Designing a minibinder for a yeast GST C-terminal domain-containing protein

The binder covers a surface of helices and neighbouring loops on a GST C-terminal domain-containing protein from Saccharomycetaceae. This patch mixes aromatic and aliphatic side chains with polar and charged ones. All structures and binding outcomes here come from computer modelling, and none has been measured.

Target sequence: MSNGTLYVKDFPRAILARSLVKYYKIDVKVEDAETSETYKRDCPVGRIPAFVGPNDFILTEIAAINPFLVELISDEKVKKQLLGKDYKERALIAKWISLSNTDFFMTLADIFYMYINRYPYHQDIVDRGFEQLEKVSETYENRLKDHKYLVNDDITLADLLSVTQWAFAVQLCYGPEWRAKYPGIVRWVEAVVASPVLKDEYKDFKLCEKTFSPQKK

Starting binder, 93 residues: GESLDELEEKFNELFDEIEEVLDEDSDDDDLRRRRSRPSGSDMMEVLRLFFQAFAILRAADDDDEEAMKELRKIYNELQDILERLRRAARRRR

The two are predicted to dock like this:
């Protein structure tokens, strides 16, 4: 009895959902969105990942899909640990995921696309974007300098989802100078990408060796 | 020697070529027998190298010999990755 189909692509946003299904043996099918006629028919918005279940249940957004997949895990101790043990932990998990997914990752993606000529380049927007990335980095470091994880002493969905985006950044553009400023974030990224849920997806994980910096001569 | 405008055009063309190779598993009108994925390490290196190249292109002047040298180095590294991606794509066919 299948709970439905998870549609994925090779994107950072799809990493956790695919990993959860594989590691916890969640009873859903996993299909490549690019080759699925069912995906093209059922998900006209075109967002990845997407979940389609019985009775026209369609779910997008990684902040919704991943908690939904965790609810399908049979081990109640695992569910409570990943989703939050009480209403305050659930609120904190939602906060960290939102901060990473919107304030951090969307800003980084916009900067990247402007640099590689996929969006029109605007220096003032790039400058404000880097300032915002710095503010989010400070917020994460303020927690992680003194704590192993974002919410409590163990890994939750806050860590698993956020790290896919921070791992992308430290592989792309956060070189030694950034990492010296934010060592708590670096330690946290390395620990969480090595966790049982994520280690297979990050077997080739490598910190970028050169700091991205616009050069002026 | 090459100008910055000429190098930028070469990078734009190389980016298009790499995107085409990454899309090859859908080239045959969905006749693929098996899904194929480029290495996550190769993808991150491609993204990093393009990010670096375009940052230099936006900051440098044509008389910046060190910038031009670095751009040519990055271009060659990207070409090496493209050749690896092409070989991997051929083996999957």
């Amino acid at each position: 009895m299948s709970n439905g189909t998870l549609y994925v692509k090779d994107f950072p946003r799809a990493i956790l959902a695919r990993s959860l299904v594989k590691y916890y043996k969640i009873d859903v099918k996993v299909e490549d969105a690019e080759t699925s006629e069912t995906y093209k028919r059922d998900c006209p918005v075109g967002r990845i990942p997407a979940f389609v279940g019985p009775n026209d249940f369609i779910l997008t957004e990684i902040a919704a899909i991943n908690p939904f997949l965790v609810e399908l895990i049979s081990d109640e101790k695992v569910k409570k640990q990943l989703l939050g043990k009480d209403y305050k932990e659930r609120a904190l998990i939602a906060k960290w995921i939102s901060l990473s997914n919107t304030d951090f990752f969307m800003t980084l993606a916009d900067i990247f696309y402007m640099y590689i000529n996929r969006y029109p380049y605007h220096q003032d927007i790039v400058d404000r974007g880097f300032e915002q990335l710095e503010k989010v980095s400070e917020t994460y470091e303020n927690r992680l300098k003194d704590h192993k994880y974002l919410v409590n002493d163990d890994i939750t969905l806050a860590d698993l989802l956020s790290v896919t985006q921070w791992a992308f950044a430290v592989q792309l553009c956060y070189g030694p100078e950034w990492r010296a400023k934010y060592p708590g974030i670096v330690r946290w990224v390395e620990a969480v990408v090595a966790s049982p849920v994520l280690k297979d997806e990050y077997k080739d994980f490598k910190l970028c060796e050169k700091t991205f910096s616009p050069q002026k001569k | 020697g090459e100008s910055l405008d000429e190098l930028e055009e070469k990078f734009n063309e190389l980016f298009d070529e790499i995107e085409e190779v990454l899309d090859e598993d859908s080239d045959d009108d969905d006749l693929r027998r098996r899904r194929s994925r480029p290495s996550g390490s190769d993808m991150m290196e491609v993204l990093r190298l393009f990010f670096q190249a375009f940052a230099i292109l936006r900051a440098a002047d044509d008389d910046d010999e060190e910038a031009m040298k670095e751009l040519r180095k990055i271009y060659n590294e990207l070409q090496d990755i493209l050749e690896r991606l092409r070989r991997a794509a051929r083996r999957r066919r």

Each design makes one edit to the parent sequence, the best binder up to that point, and is compared with it.

1. What does p.Ser41Gly do in the binder's second helix? Prediction: the design ranks about level with the parent sequence. Serine rests against target Asp204, which glycine only grazes, so this contact seems to matter little. Ser41 stays.

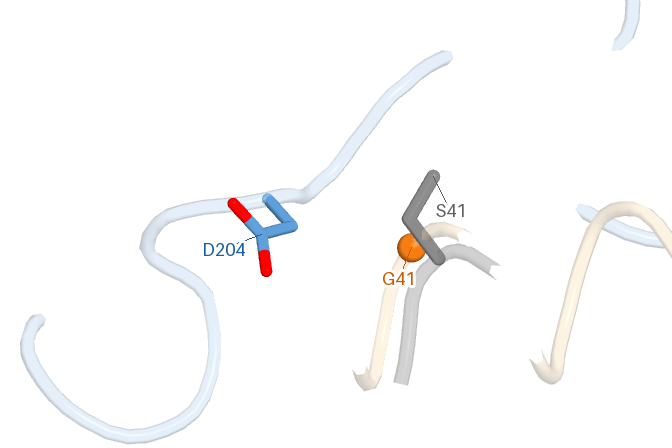
The p.Ser41Gly edit beside Asp204, with the old side chain gray, the new one orange and target residues blue. Throughout, dashed lines are the polar contacts of just the one model drawn; only those that persist from model to model count as bonds in the text.

2. How does p.Arg58His fare, farther along that helix? Prediction: binding is weaker. Histidine keeps arginine's contacts with target Tyr115 and Tyr121 and its hydrogen bonds to Asn117 and the Tyr115 backbone, but loses the one to the Met114 backbone. Binder Phe51 gains target Ile111. These changes alone do not settle the cause. Arg58 stays.

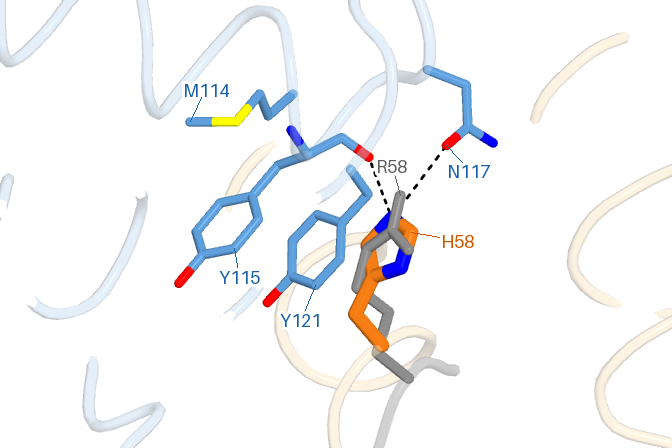
The p.Arg58His edit with target Met114, Tyr115, Asn117 and Tyr121.

3. What follows when p.Phe54Gly removes a ring from the second helix? Prediction: binding is stronger. Phenylalanine lies against target Tyr115 and Ile116, whereas glycine just brushes Tyr115. Binder Arg58 loses its bond to the Tyr115 backbone, but binder Ser26, Phe50 and Phe51 gain contacts with target Glu34, Phe112 and Leu108, respectively. Removing bulk may let the neighbours settle against the target. This becomes the parent sequence.

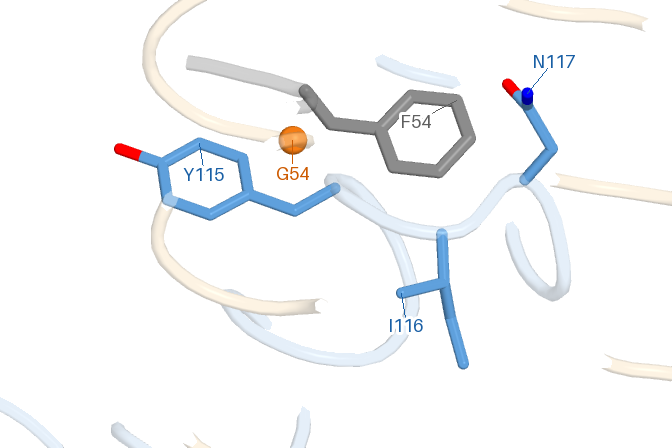
The p.Phe54Gly edit with target Tyr115, Ile116 and Asn117.

4. Does p.Asp27Thr matter in the first helix? Prediction: the rank is essentially unchanged. Neither residue touches the target consistently, and binder Phe51 loses target Leu108 without evident cost. Asp27 is retained.

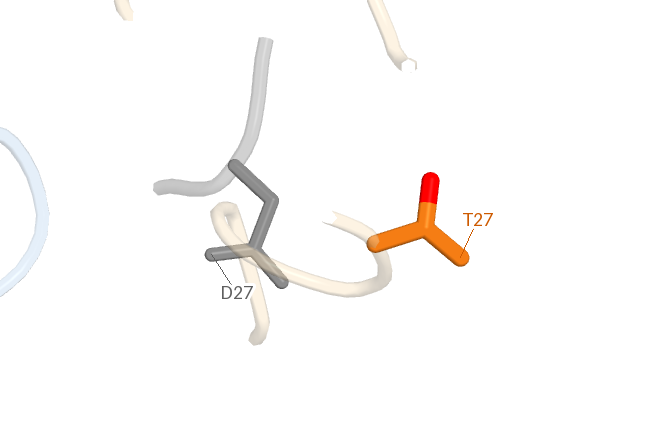
The p.Asp27Thr edit, with the old binder overlaid on the new pose and no target residue near enough to draw.

5. What happens with p.Gly54Pro in the second helix? Prediction: the design ranks far lower. Proline reaches target Tyr115 and Ile116, but the binder shifts. Its Phe51 gains target Phe168, while its Ser26, Met44 and Leu47 lose Glu34, Phe168 and Phe112, respectively. Proline adds bulk and lacks the backbone NH that a helix uses, and either could contribute. Gly54 stays.

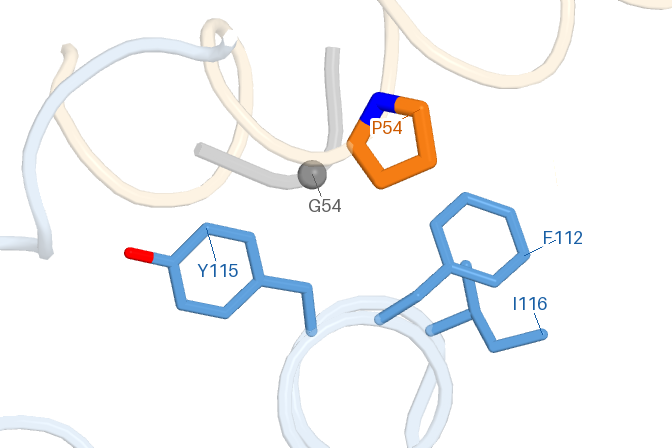
The p.Gly54Pro edit with target Phe112, Tyr115 and Ile116.

6. What is the effect of p.Arg32Asn in a binder loop? Prediction: binding is much the same. Neither side chain has a lasting target contact, so the positive charge appears dispensable. The edit is not kept.

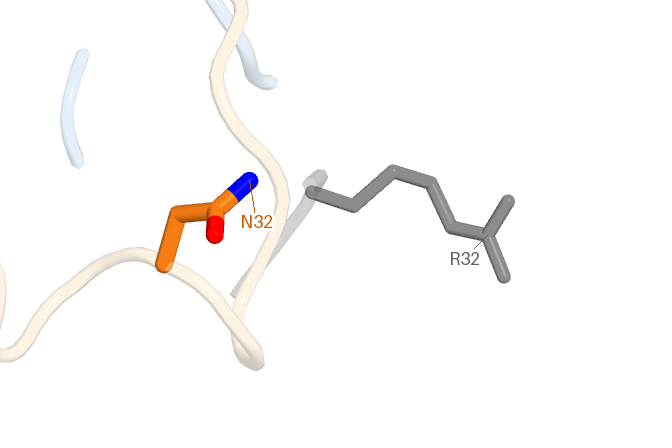
The p.Arg32Asn edit, with the old binder overlaid on the new pose and no target residue within drawing range.

7. How about p.Arg32Tyr at the same position? Prediction: the ranking holds steady. Unlike arginine, tyrosine meets target Ala109 and Tyr113. The pose moves, however, and binder Arg37 loses a salt bridge to target Asp32, so gain and loss may cancel. Binder Arg32 stays.

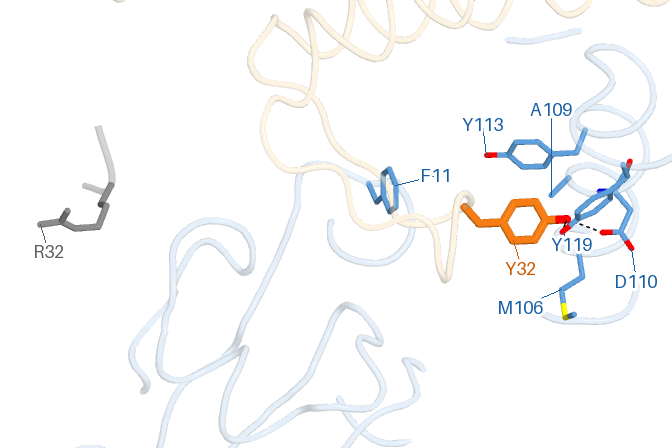
The p.Arg32Tyr edit, with the old binder overlaid on the new pose, near target residues including Ala109 and Tyr113.

8. Where does p.Glu19Tyr, in the first helix, leave the design? Prediction: it ranks alongside the parent sequence. Glutamate forms a salt bridge with target Arg118, and tyrosine finds no stable partner. That charge pair seems not to be essential, though Glu19 remains.

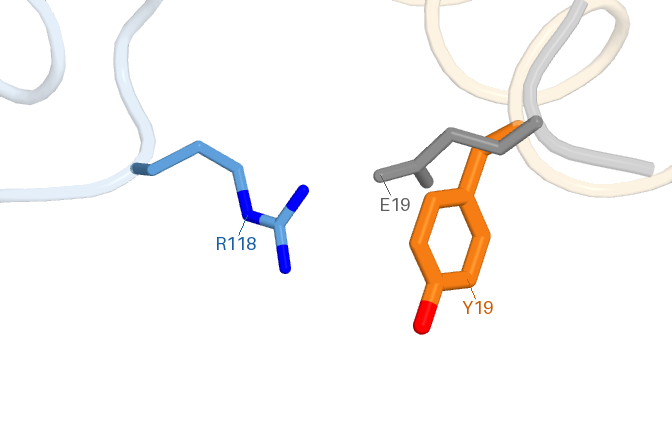
The p.Glu19Tyr edit beside target Arg118.

9. What does p.Met44Ile bring to the second helix? Prediction: binding is comparable. Methionine touches target Phe168, Gln171 and Leu172, and the shorter, branched isoleucine keeps the first two. Binder Arg48 also loses target Cys208, and binder Phe51 loses Leu108. The site appears to accept either hydrophobic shape. Met44 stays.

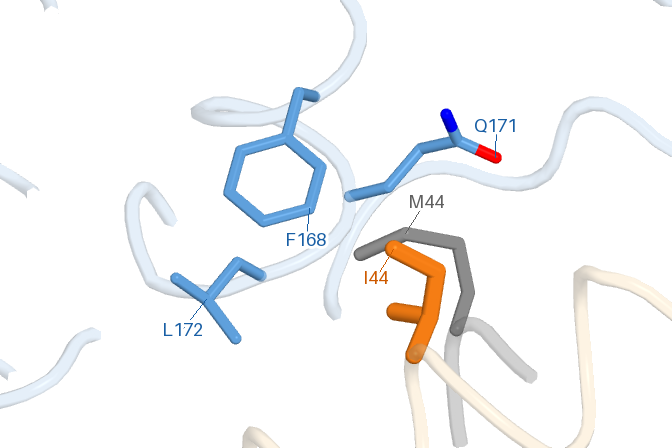
The p.Met44Ile edit with target Phe168, Gln171 and Leu172.

10. How does the second helix take p.Gly54Ile? Prediction: binding is much weaker. Where glycine skims target Tyr115, isoleucine presses against both it and Phe112, and the binder moves. Binder Phe15 and Phe51 gain target Phe112 and Phe168, respectively, but binder Glu8 and Asn12 lose their hydrogen bonds to Asn117, and Ser26 loses Glu34. The added bulk probably displaces the binder. Gly54 is retained.

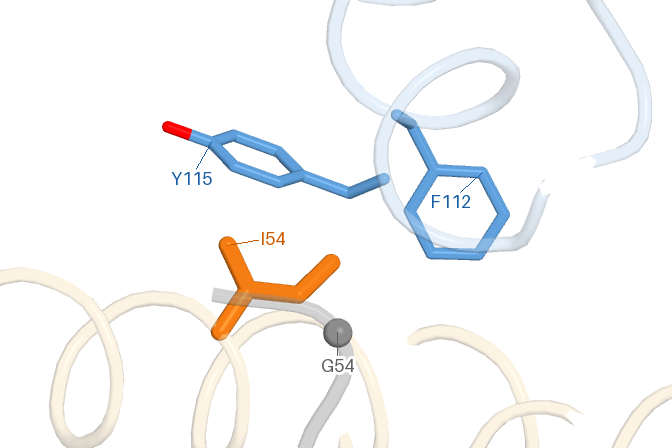
The p.Gly54Ile edit with target Phe112 and Tyr115.

11. What comes of p.Ala59Gln, late in the second helix? Prediction: there is no appreciable change in rank. Alanine touches target Gln215, while glutamine lies against Pro214 and hydrogen-bonds to its backbone. A bond to the target's tail, which may be flexible, seems to add little. Ala59 stays.

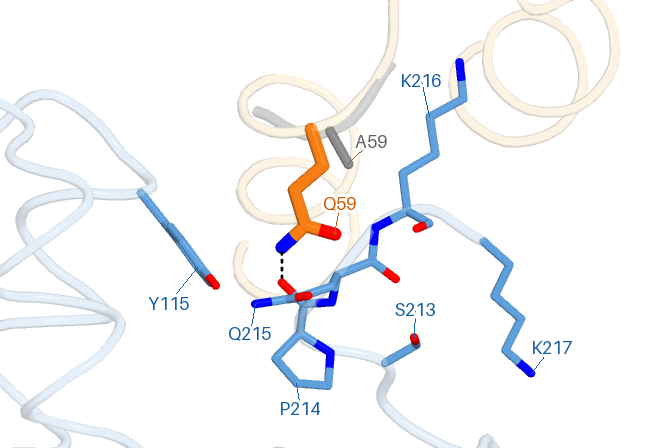
The p.Ala59Gln edit near target residues including Pro214 and Gln215.

12. What does p.Gly54Asp do in the second helix? Prediction: the design falls far below the parent sequence. The model cannot place this binder reliably, so its contacts cannot be read. Putting a charge where glycine sits, near the target's aromatic Tyr115, is plausibly costly. The edit is dropped.

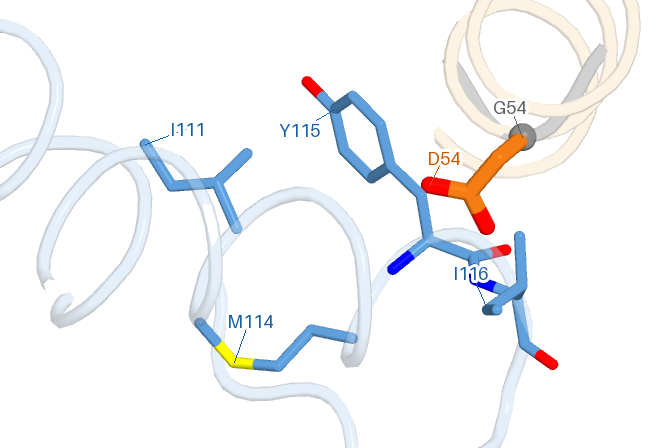
The p.Gly54Asp variant overlaid on the earlier pose, with target Ile111, Met114, Tyr115 and Ile116.

13. And p.Gly54Trp at that position? Prediction: binding weakens sharply. Tryptophan contacts target Tyr115, Ile116 and Asn117, and binder Arg58 regains its bond to the Tyr115 backbone. Yet binder Ser26, Phe50 and Phe51 lose the very contacts that arrived with glycine. This suggests that a side chain here obstructs its neighbours, whatever it touches itself. Gly54 stays.

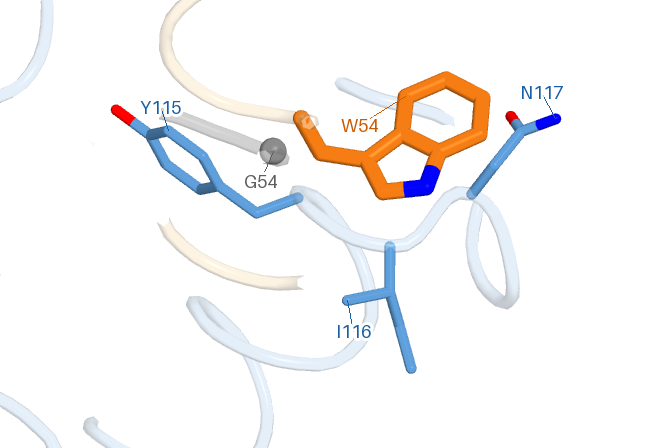
The p.Gly54Trp edit with target Tyr115, Ile116 and Asn117.

14. Does p.Glu70Asp, in the third helix, make a difference? Prediction: the two designs rank about equally. Glutamate forms a salt bridge with target Lys210, which the shorter aspartate hardly reaches. This bridge too appears optional. Glu70 remains.

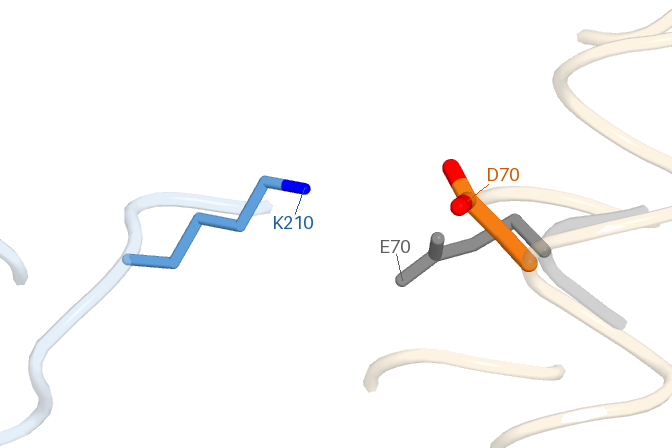
The p.Glu70Asp edit beside target Lys210.

15. How does p.Arg58His fare in the second helix now that the binder carries Gly54? Prediction: the design ranks higher. Histidine trades arginine's hydrogen bond to the target Met114 backbone for one to the Tyr115 backbone, keeping the Asn117 bond and the contacts with Tyr115 and Tyr121. Binder Phe50 gains target Ile116. The Met114 bond also disappears in design 2, so its loss alone cannot explain that result. Only residue 54 differs between the two designs, and the compact histidine may fit best once the phenylalanine is gone. This becomes the parent sequence.

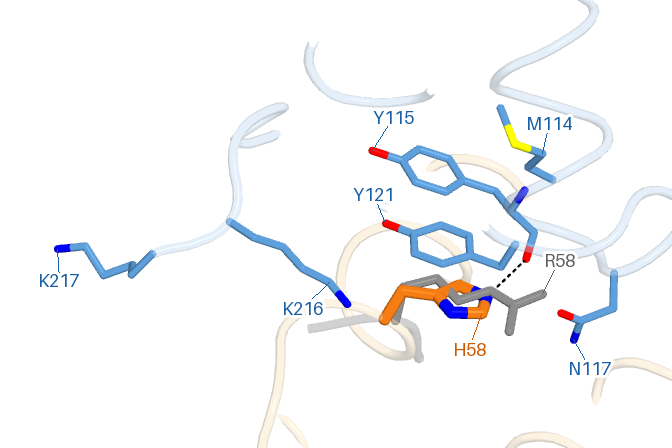
The p.Arg58His edit near target residues including Met114, Tyr115, Asn117 and Tyr121.

16. What results from p.Glu45Asp in the second helix? Prediction: binding stays about level. Neither acid holds a target contact. Elsewhere, binder Phe51 gains target Phe130, binder Phe50 loses Ile116, and binder Asp23 approaches the similarly charged target Glu34, with no evident net effect. Glu45 stays.

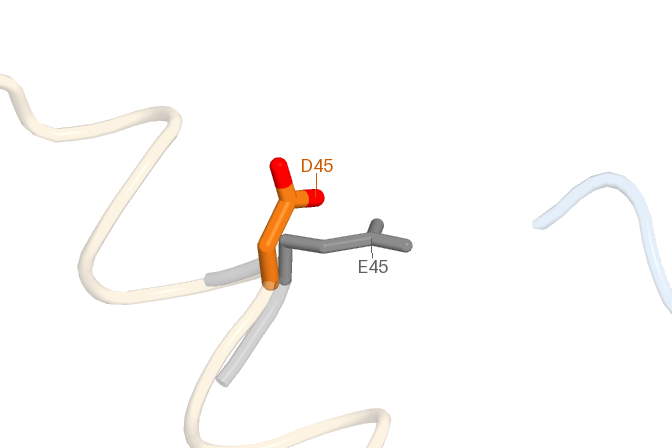
The p.Glu45Asp edit, with no target residue close enough to show.

17. What does p.Ser41Gly do in the second helix of the current parent sequence? Prediction: the rank hardly moves. Serine now only brushes target Asp204, glycine has no persistent contact, and binder Phe50 loses target Ile116. Position 41 again looks peripheral, and serine is kept.

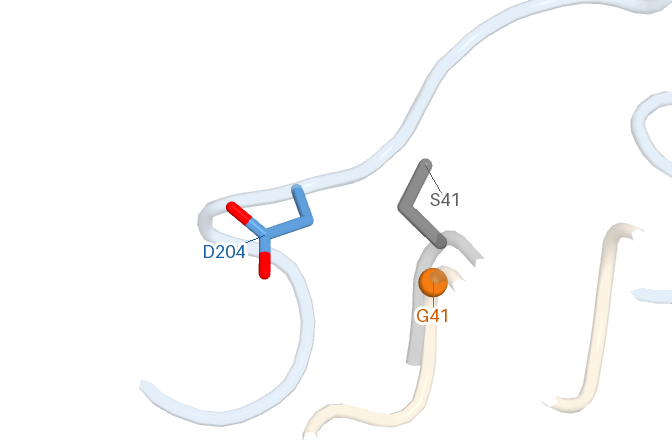
The p.Ser41Gly edit near target Asp204.

18. What happens with p.Phe51Arg, midway along the second helix? Prediction: binding is far weaker. Phenylalanine nestles among target Leu108, Ile111, Phe112, Tyr115, Leu172, Cys173 and Phe212. Of this packing, arginine keeps only Phe112 and Phe212, and it hydrogen-bonds to the Leu172 and Lys210 backbones. The pose shifts, and despite some new contacts, binder Asn12, Glu19 and Met44 lose target Asn117, Arg118 and Phe168, respectively. Polar bonds apparently cannot replace a ring in this hydrophobic pocket. Phe51 stays.

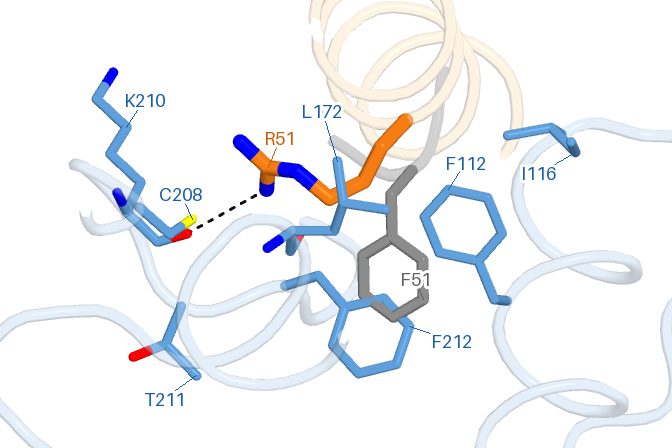
The p.Phe51Arg edit near target residues including Phe112, Leu172, Lys210 and Phe212.

The best overall is design 15, which carries p.Phe54Gly and p.Arg58His. It ranks far above the starting binder, and its interface is modelled with confidence.

Final sequence: GESLDELEEKFNELFDEIEEVLDEDSDDDDLRRRRSRPSGSDMMEVLRLFFQAGAILHAADDDDEEAMKELRKIYNELQDILERLRRAARRRR

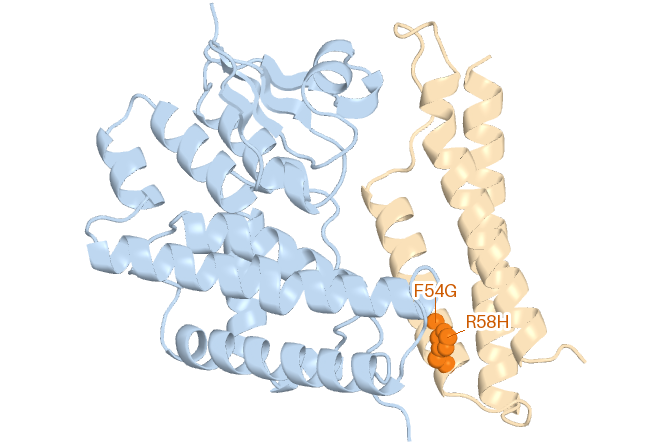
The final complex, with the target pale blue, the binder pale orange and the side chains that differ from the start as orange spheres.

The predictions favor a helix laid along the target's hydrophobic patch, with binder Phe51 in the pocket around target Phe112, Tyr115 and Leu172. Binder Leu47, Phe50 and Ala55 add nonpolar contacts, though they are not tested individually, and position 44 accepts methionine or isoleucine beside target Phe168. Glycine is preferred at binder position 54, facing target Tyr115. With that glycine present, histidine is favored over arginine at 58, where it bonds to target Asn117 and the Tyr115 backbone.

The binder's first helix adds polar contacts to target Asn117 and Arg118, although the salt bridge from binder Glu19, like that from Glu70 in the third helix, seems expendable. The edits tried at binder positions 27, 32, 41, 45 and 59 make little difference. The predictions argue against arginine at 51, against proline, aspartate or bulky side chains at 54, and against histidine at 58 while Phe54 remains.